# Side-chain changes in a minibinder against an Acinetobacter DUF4265 protein

The target is a DUF4265 domain-containing protein from Acinetobacter bereziniae, possibly a single domain of it: MEKGVERIIIPYYNVENILSKEIVFGKKINDNKYAIENIPLYVDNLALGDVLLVERLDDGKLYFEDLIEKSENSTVRIIFFKYDEVFVQKILKEIEGFGVSWVGFEGGSYFSMNIKKELNYKPIRDFLATYSSIVDYEESCLSDKHRNDLLLI

The starting binder has 65 residues: LRKKFLRYSGKYFMVKNLYLRMKNGEDVSEDDPYDLTFEQYEELYKKAAKKYEELKKEIEEELAQ

Structure prediction before any mutation:
């Protein structure tokens, strides 16, 4: 773990509407501000590089308080309905070809993608739509920049 | 149904990962946001796997139409 990087606990409501937690890594800016250092897997409306307001509680752990600065990166999550490992790796390789990074689980079919603000999101979304019979996606955090990419013809 | 399957798949793979790491003797305490026992994660994993497979079956049936 790089120096100045700590775990941050972020609450969210899961698919069953039960209060849950995700742990992300944050790089310290100061005692109360950390920038997200990993691609969030579960929480809504957060992306890699977002600057968070945090509070250290009595248990010594850092807890999310608020989003204070948007990175303008986006988080898009994908699931494969029908797959084998070869097919999953092929699609992930093409996704990397757009300049997109991702995280997931070994042998799994669920992935979270980071779309950097500099990338055009339209061709990436079009690519995912091509595979809609075997892949679905959720725009868990879509920046204003990437929303605008979808409006261009 | 698709959005529900996507989100539940995320929960399933998270629980599976923690369960298998604990089963293999790994100390997951820094990565476990709920601080649960192995037996509690074993039960969660079994329930999550069942629900995941039920939702996957529903998706496959919808796609076959």
């Amino acid at each position: 773990m790089e120096k100045g990087v700590e775990r941050i606990i972020i609450p969210y409501y899961n698919v069953e509407n039960i209060l849950s937690k995700e742990i992300v890594f944050g790089k310290k800016i100061n005692d109360n501000k950390y920038a997200i250092e990993n691609i969030p897997l579960y929480v809504d409306n957060l992306a890699l590089g977002d600057v968070l307001l945090v509070e250290r509680l009595d248990d010594g752990k850092l807890y999310f308080e608020d989003l204070i600065e948007k990175s303008e990166n986006s988080t898009v999550r994908i699931i494969f309905f029908k797959y084998d490992e070869v097919f999953v790796q092929k699609i992930l390789k093409e996704i990397e070809g757009f300049g997109v990074s991702w995280v997931g689980f070994e042998g799994g079919s669920y992935f979270s993608m980071n779309i950097k603000k500099e990338l055009n999101y339209k061709p990436i979304r079009d690519f995912l739509a091509t595979y809609s019979s075997i892949v679905d996606y959720e725009e868990s955090c879509l920046s204003d920049k990437h929303r605008n990419d979808l409006l261009l013809i | 149904l698709r959005k529900k399957f996507l989100r539940y798949s995320g929960k399933y793979f998270m629980v599976k990962n923690l369960y298998l790491r604990m089963k293999n003797g790994e100390d997951v305490s820094e990565d476990d946001p709920y601080d649960l026992t192995f037996e509690q994660y074993e039960e969660l994993y079994k329930k999550a796997a069942k629900k995941y497979e039920e939702l996957k079956k529903e998706i496959e049936e919808e796609l076959a139409q």

The target site combines strand residues, including Arg77, Ile79, Tyr110 and Asp136 to Glu138, with loops bearing Val15, Glu16, Tyr42, Phe81 and Phe105. Binder helix 1 supplies most of the contacts, a binder loop reaches the target around Ser20, and helix 2 meets target Phe81.

All structures and binding effects described here come from computation, not laboratory measurement. Each mutant is built on and compared with the reference, the best design up to that point. Changes always refer to binder residues.

## Helix 1 and the adjoining loop

The first mutant is K4I+Y34F. Lys4, in helix 1, only grazes target Val15, while Tyr34, in the loop, hydrogen-bonds to target Ser20 and the Lys21 backbone. The pair is predicted to be roughly neutral for binding and is not kept. Ile4 still only grazes Val15, and Phe34 stays against Ser20 without either hydrogen bond. The tyrosine hydroxyl seems dispensable, unless the other change masks its loss.

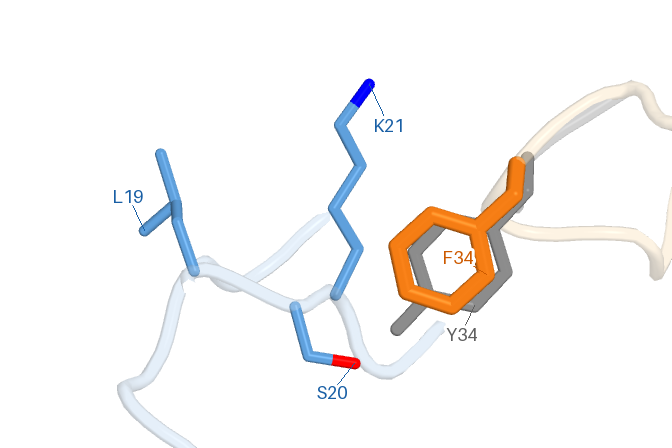
Y34F beside target Leu19, Ser20 and Lys21, with the old side chain in gray, the new one in orange and target residues in blue. Each close-up shows one of several predicted models, with close polar atoms joined by dashes; the text counts only contacts that most of the models share.

G10L adds a side chain in helix 1 where glycine lies at the edge of contact with target Tyr42 and Tyr110. Carrying G10L, the binder is expected to attach far less firmly. Leu10 reaches both tyrosines and target Arg77, but binder Leu6 loses target Ile78 and Tyr110, and binder Arg7 comes close to the like-charged Arg77. The leucine probably crowds a spot where the helix needs to lie close.

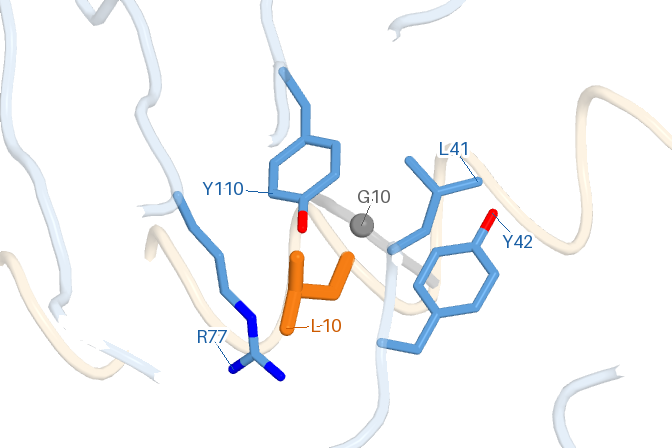
G10L among target Leu41, Tyr42, Arg77 and Tyr110.

In K3R+K56L, the original Lys3 hydrogen-bonds to the backbone of target Tyr137, and Lys56, in helix 2, brushes target Phe81. The modelled variant is about as able to bind as the reference, which stays in place. Arg3 forms a salt bridge with target Glu138 and Leu56 rests against Phe81. Binder Arg7 loses its packing with Glu138, so contacts may be traded more than added.

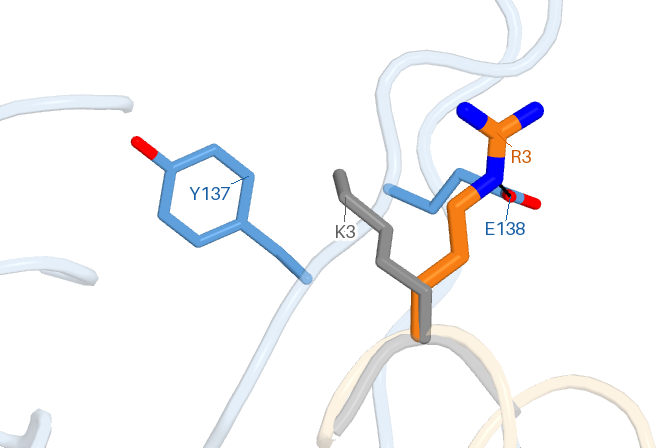
K3R beside target Tyr137 and Glu138.

K4Y places an aromatic ring where lysine skims target Val15. The change leaves the predicted hold on the target tighter, and this mutant becomes the reference. Tyr4 lies against Val15, while binder Lys3 exchanges its Tyr137 hydrogen bond for a salt bridge with target Glu138. The ring plausibly covers a nonpolar surface that lysine and the shorter isoleucine hardly reach.

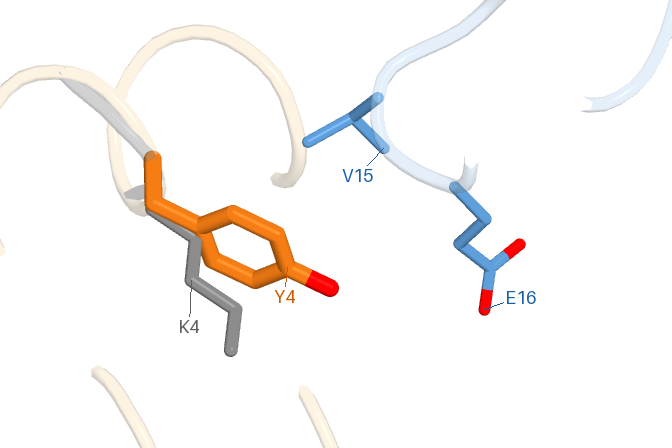
K4Y beside target Val15 and Glu16.

## Helix 1 across the strands and nearby loops

L6R alters a leucine nestled among target Arg77, Ile78, Ile79, Tyr110, Tyr137 and Glu138. The calculations suggest that it leaves affinity much lower. Arg6 forms salt bridges with target Asp136 and Glu138 but gives up Arg77, Ile78 and Tyr110, and binder Lys3 loses its own bridge. The new charge pairs apparently cannot repay the loss of snug hydrophobic packing.

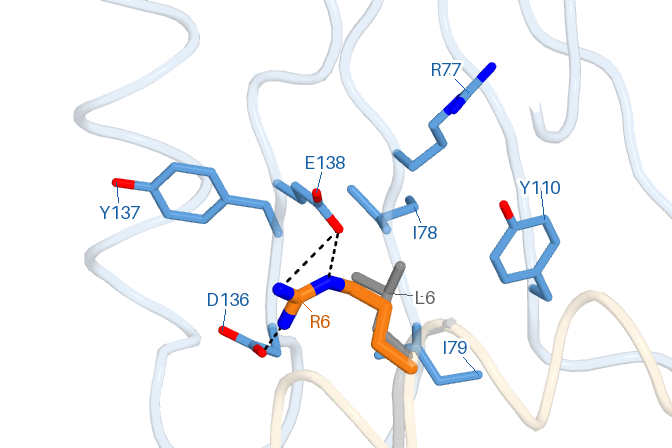
L6R with target Arg77, Ile78, Ile79, Tyr110, Asp136, Tyr137 and Glu138.

F5I+Y8W replaces Phe5, which spans target Ile79 and Phe81, and Tyr8, which lies against target Val15 and Glu16. The combination is computed to be unfavorable for binding. Trp8 keeps the tyrosine's partners, whereas Ile5 no longer reaches Ile79 and binder Leu63 parts from Phe81. The contacts point toward position 5, although this mutant alone cannot separate the changes.

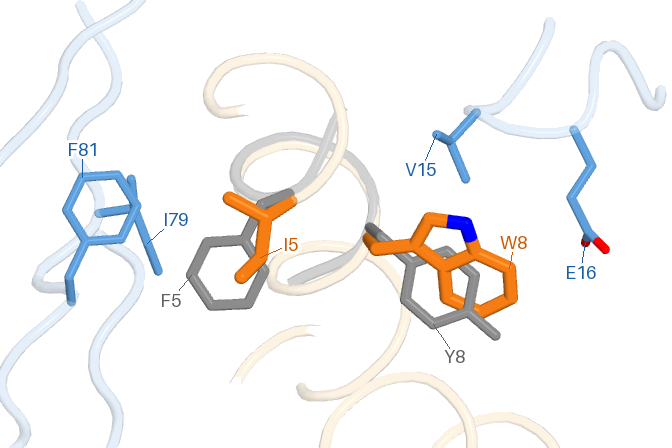
Y8W and F5I with target Val15, Glu16, Ile79 and Phe81.

F13E+I59L involves both helices: Phe13 touches target Phe105, Gly108 and Tyr110, and Ile59 touches target Phe81. With these changes the binder is expected to attach about as firmly, and neither is retained. Glu13 keeps the same neighbors and adds hydrogen bonds to target Ser109 and the Tyr110 backbone, while Leu59 stays on Phe81. Polar bonds may compensate for the missing ring.

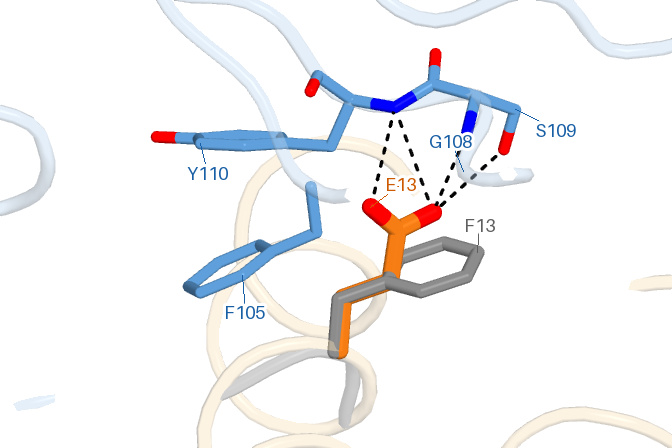
F13E among target Phe105, Gly108, Ser109 and Tyr110.

Y4W+F5L enlarges the ring beside target Val15 and shrinks the side chain over target Ile79 and Phe81. This variant is predicted to leave the binder far less able to bind. Trp4 extends to target Glu16, but Leu5 retains only Phe81. Loss of the Ile79 contact recurs and is a plausible cause, though a cost from tryptophan cannot be excluded.

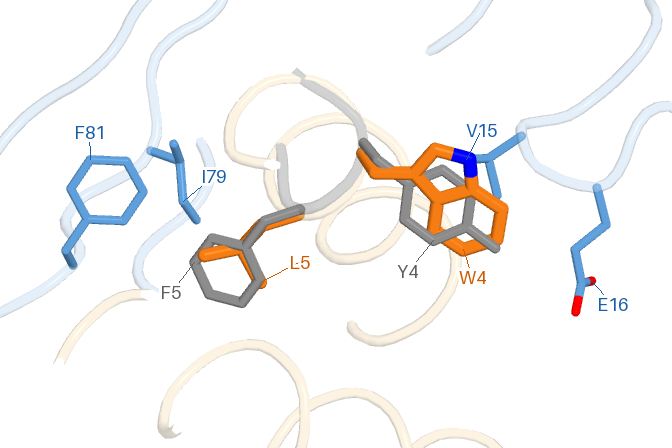
Y4W and F5L with target Val15, Glu16, Ile79 and Phe81.

## The rim near Phe81, Glu106 and Glu138

K16R+K56Q replaces two lysines: Lys16, in helix 1, has no stable target partner, and Lys56 only brushes target Phe81. Together they tighten the modelled hold, and both pass into the new reference. Arg16 hydrogen-bonds to the backbone of target Glu106, and Gln56 to that of Phe81. Binder Glu60 gains a salt bridge with target Lys82, while binder Lys3 loses its bridge with Glu138. Anchoring both helices to exposed loop backbone may explain the gain, which cannot be assigned to either change alone.

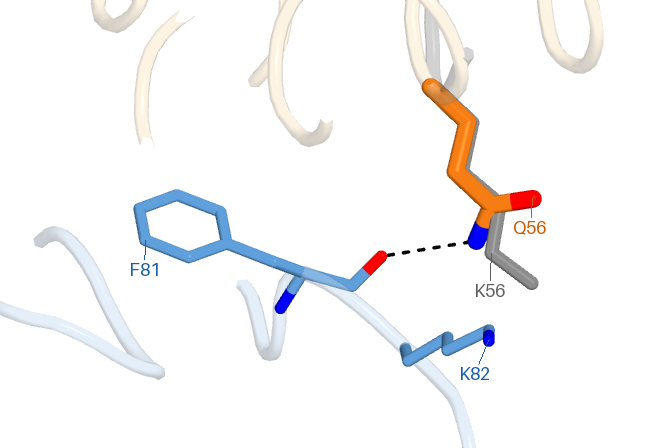
K56Q beside target Phe81 and Lys82.

K3R is next examined alone, with Lys3 now in only marginal contact with target Asp136 and Glu138. Predicted affinity appears to stay about where it was, so lysine remains. Arg3 again forms a salt bridge with Glu138. Such a pair may be worth little if water competes for both charges, and binder Arg7 already pairs with this glutamate.

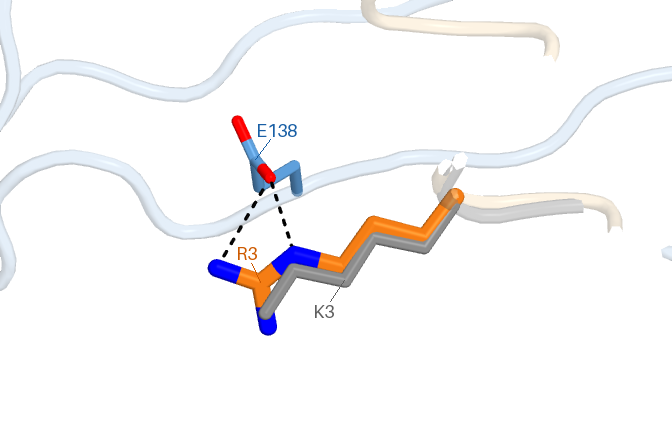
K3R beside target Glu138.

N17D introduces a negative charge in helix 1 where asparagine rests against target Phe105. The change is computed to be essentially neutral for binding and is not adopted. Asp17 preserves the contact, suggesting that it depends more on the similar shapes of the two residues than on charge.

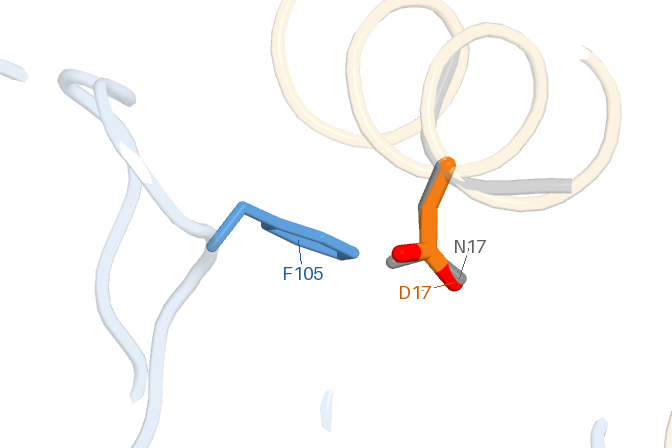
N17D beside target Phe105.

## The flanks of helix 1

F5V+Y8F shortens the residue spanning target Ile79 and Phe81 and removes the hydroxyl from the ring beside target Val15 and Glu16. Carrying both, the binder is predicted to attach less firmly. Val5 touches only Phe81, and Phe8 only Val15. Each side chain covers less of the target, so either could contribute to the decline.

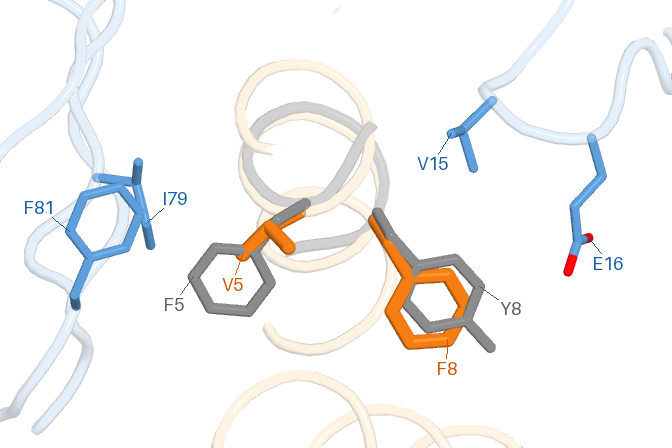
Y8F and F5V with target Val15, Glu16, Ile79 and Phe81.

K11F+D31E alters two salt-bridging residues: Lys11 pairs with target Glu16, and Asp31, in the loop, with the target's Arg7. The modelled variant remains about as able to bind, and the reference is unchanged. Both bridges disappear, with Phe11 settling against target Val15 and Glu31 just reaching target Ile23. Binder Tyr4 and Lys51 take up Glu16, and binder Tyr34 hydrogen-bonds to target Asn14, which may offset the losses.

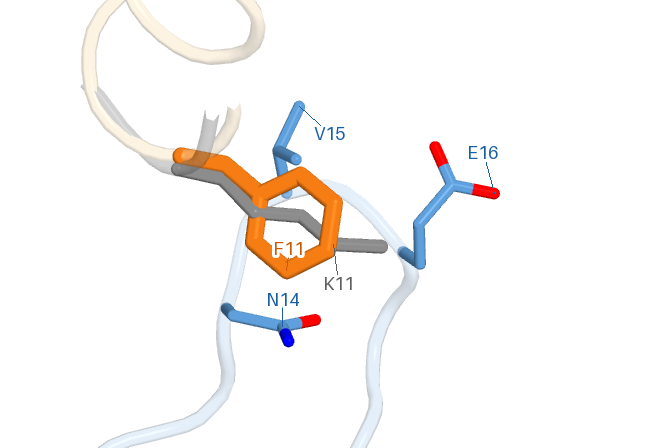
K11F near target Asn14, Val15 and Glu16.

R16M replaces the arginine that hydrogen-bonds to the backbone of target Glu106. It leaves the computed hold looser than that of the reference. Met16 finds no lasting partner and has no side-chain donor to offer the backbone. With no other contact changing, the result supports a contribution from the arginine's hydrogen bond.

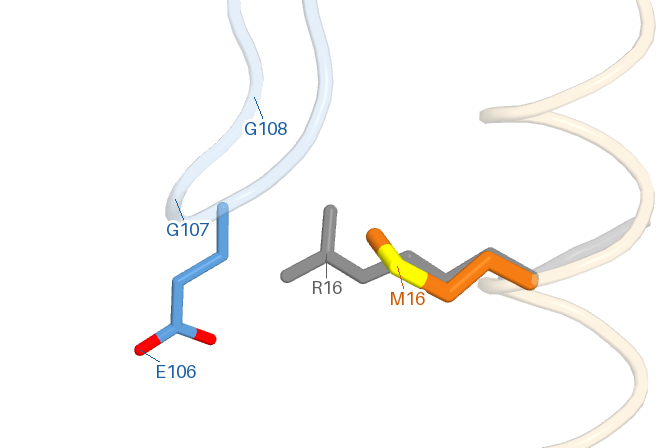
R16M near target Glu106, Gly107 and Gly108.

Y8W is now made alone, at the tyrosine lying against target Val15 and Glu16. The prediction puts affinity roughly where it was, and tyrosine is retained. Trp8 contacts the same residues, so the site seems to accept a larger ring without rewarding it. Although the reference has since changed, this implicates F5I in the earlier decline of F5I+Y8W.

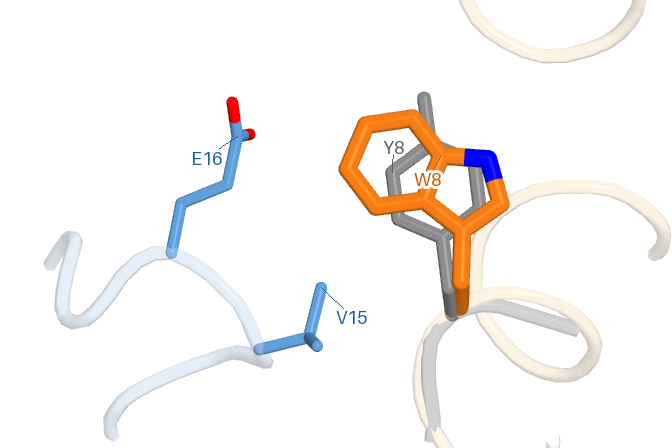
Y8W beside target Val15 and Glu16.

K3N puts a short, uncharged side chain where lysine skirts target Asp136 and Glu138. It is predicted to be about neutral for binding and is not carried forward. Asn3 hydrogen-bonds to Glu138, while the distant bridge between binder Glu60 and target Lys82 lapses. Position 3 apparently does not need a positive charge.

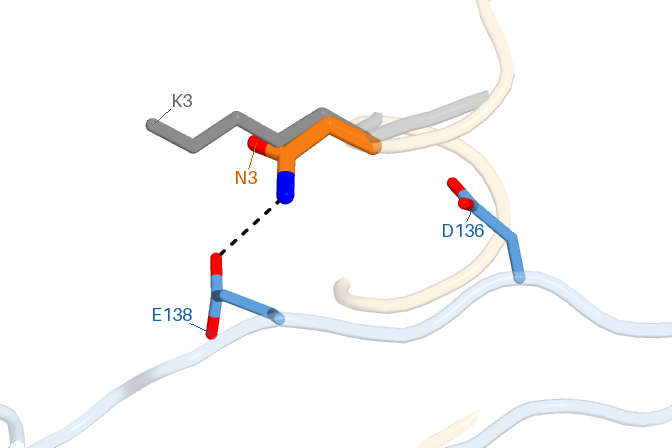
K3N beside target Asp136 and Glu138.

F5M+K11A replaces the ring over target Ile79 and Phe81 with a flexible chain and truncates the lysine paired with target Glu16. With this pair, the binder is expected to attach much less firmly. Met5 keeps only Phe81, Ala11 just grazes target Tyr42, and the Glu60 bridge to target Lys82 is lost. Because the Lys11 bridge was given up without a net cost in K11F+D31E, position 5 is the likelier cause, though alanine also lacks the compensating bulk of phenylalanine.

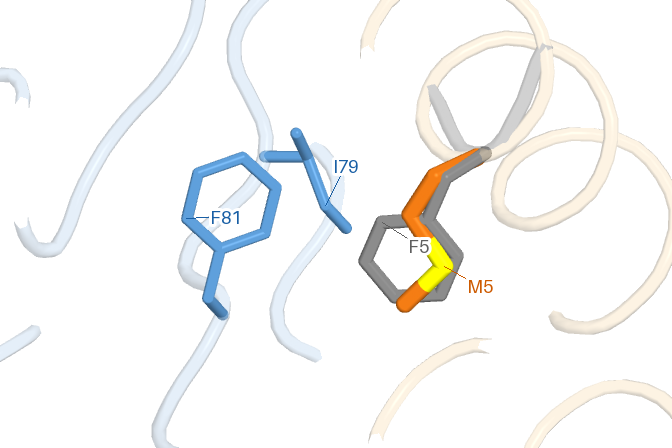
F5M beside target Ile79 and Phe81.

## The complete interface

The best design overall carries K4Y+K16R+K56Q. It is predicted to bind better than the starting design, and its interface is modelled with confidence.

Its sequence is: LRKYFLRYSGKYFMVRNLYLRMKNGEDVSEDDPYDLTFEQYEELYKKAAKKYEELQKEIEEELAQ

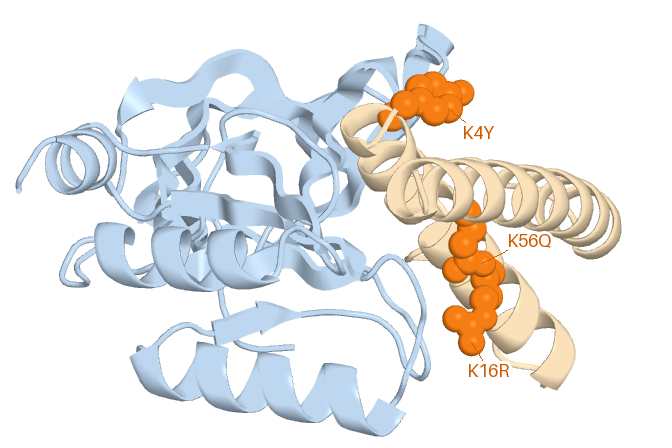
The final complex, with the target in pale blue, the binder in pale orange and side chains that differ from the start as orange spheres.

## What the target wants from a binder

The predictions favor a close-fitting hydrophobic center on binder helix 1. Position 6 suits leucine, set among target Arg77, Ile78, Ile79 and Tyr110, and position 10 suits glycine, which leaves room beside target Tyr42. Position 5 appears to need a ring spanning target Ile79 and Phe81: every nonaromatic replacement loses Ile79 and accompanies weaker predicted binding, although none is tested alone.

Around this center, the models favor tyrosine at position 4 against target Val15, with tyrosine or tryptophan at position 8. They also favor hydrogen-bond donors that reach the target's loop backbone, namely Arg16 to Glu106 and, with less direct evidence, Gln56 to Phe81. Binder Arg7 bridges target Asp44 and Glu138 in the final model, but its importance is untested. Positions 3 and 17 accept the polar alternatives tried, and positions 11, 13, 31, 34 and 59 tolerate certain changes made in pairs.

The predictions argue against bulk at position 10, arginine at position 6, nonaromatic side chains at position 5 and a nonpolar residue at position 16. An added salt bridge at the rim is not in itself enough to raise predicted affinity, and it appears a poor exchange for packing at the center.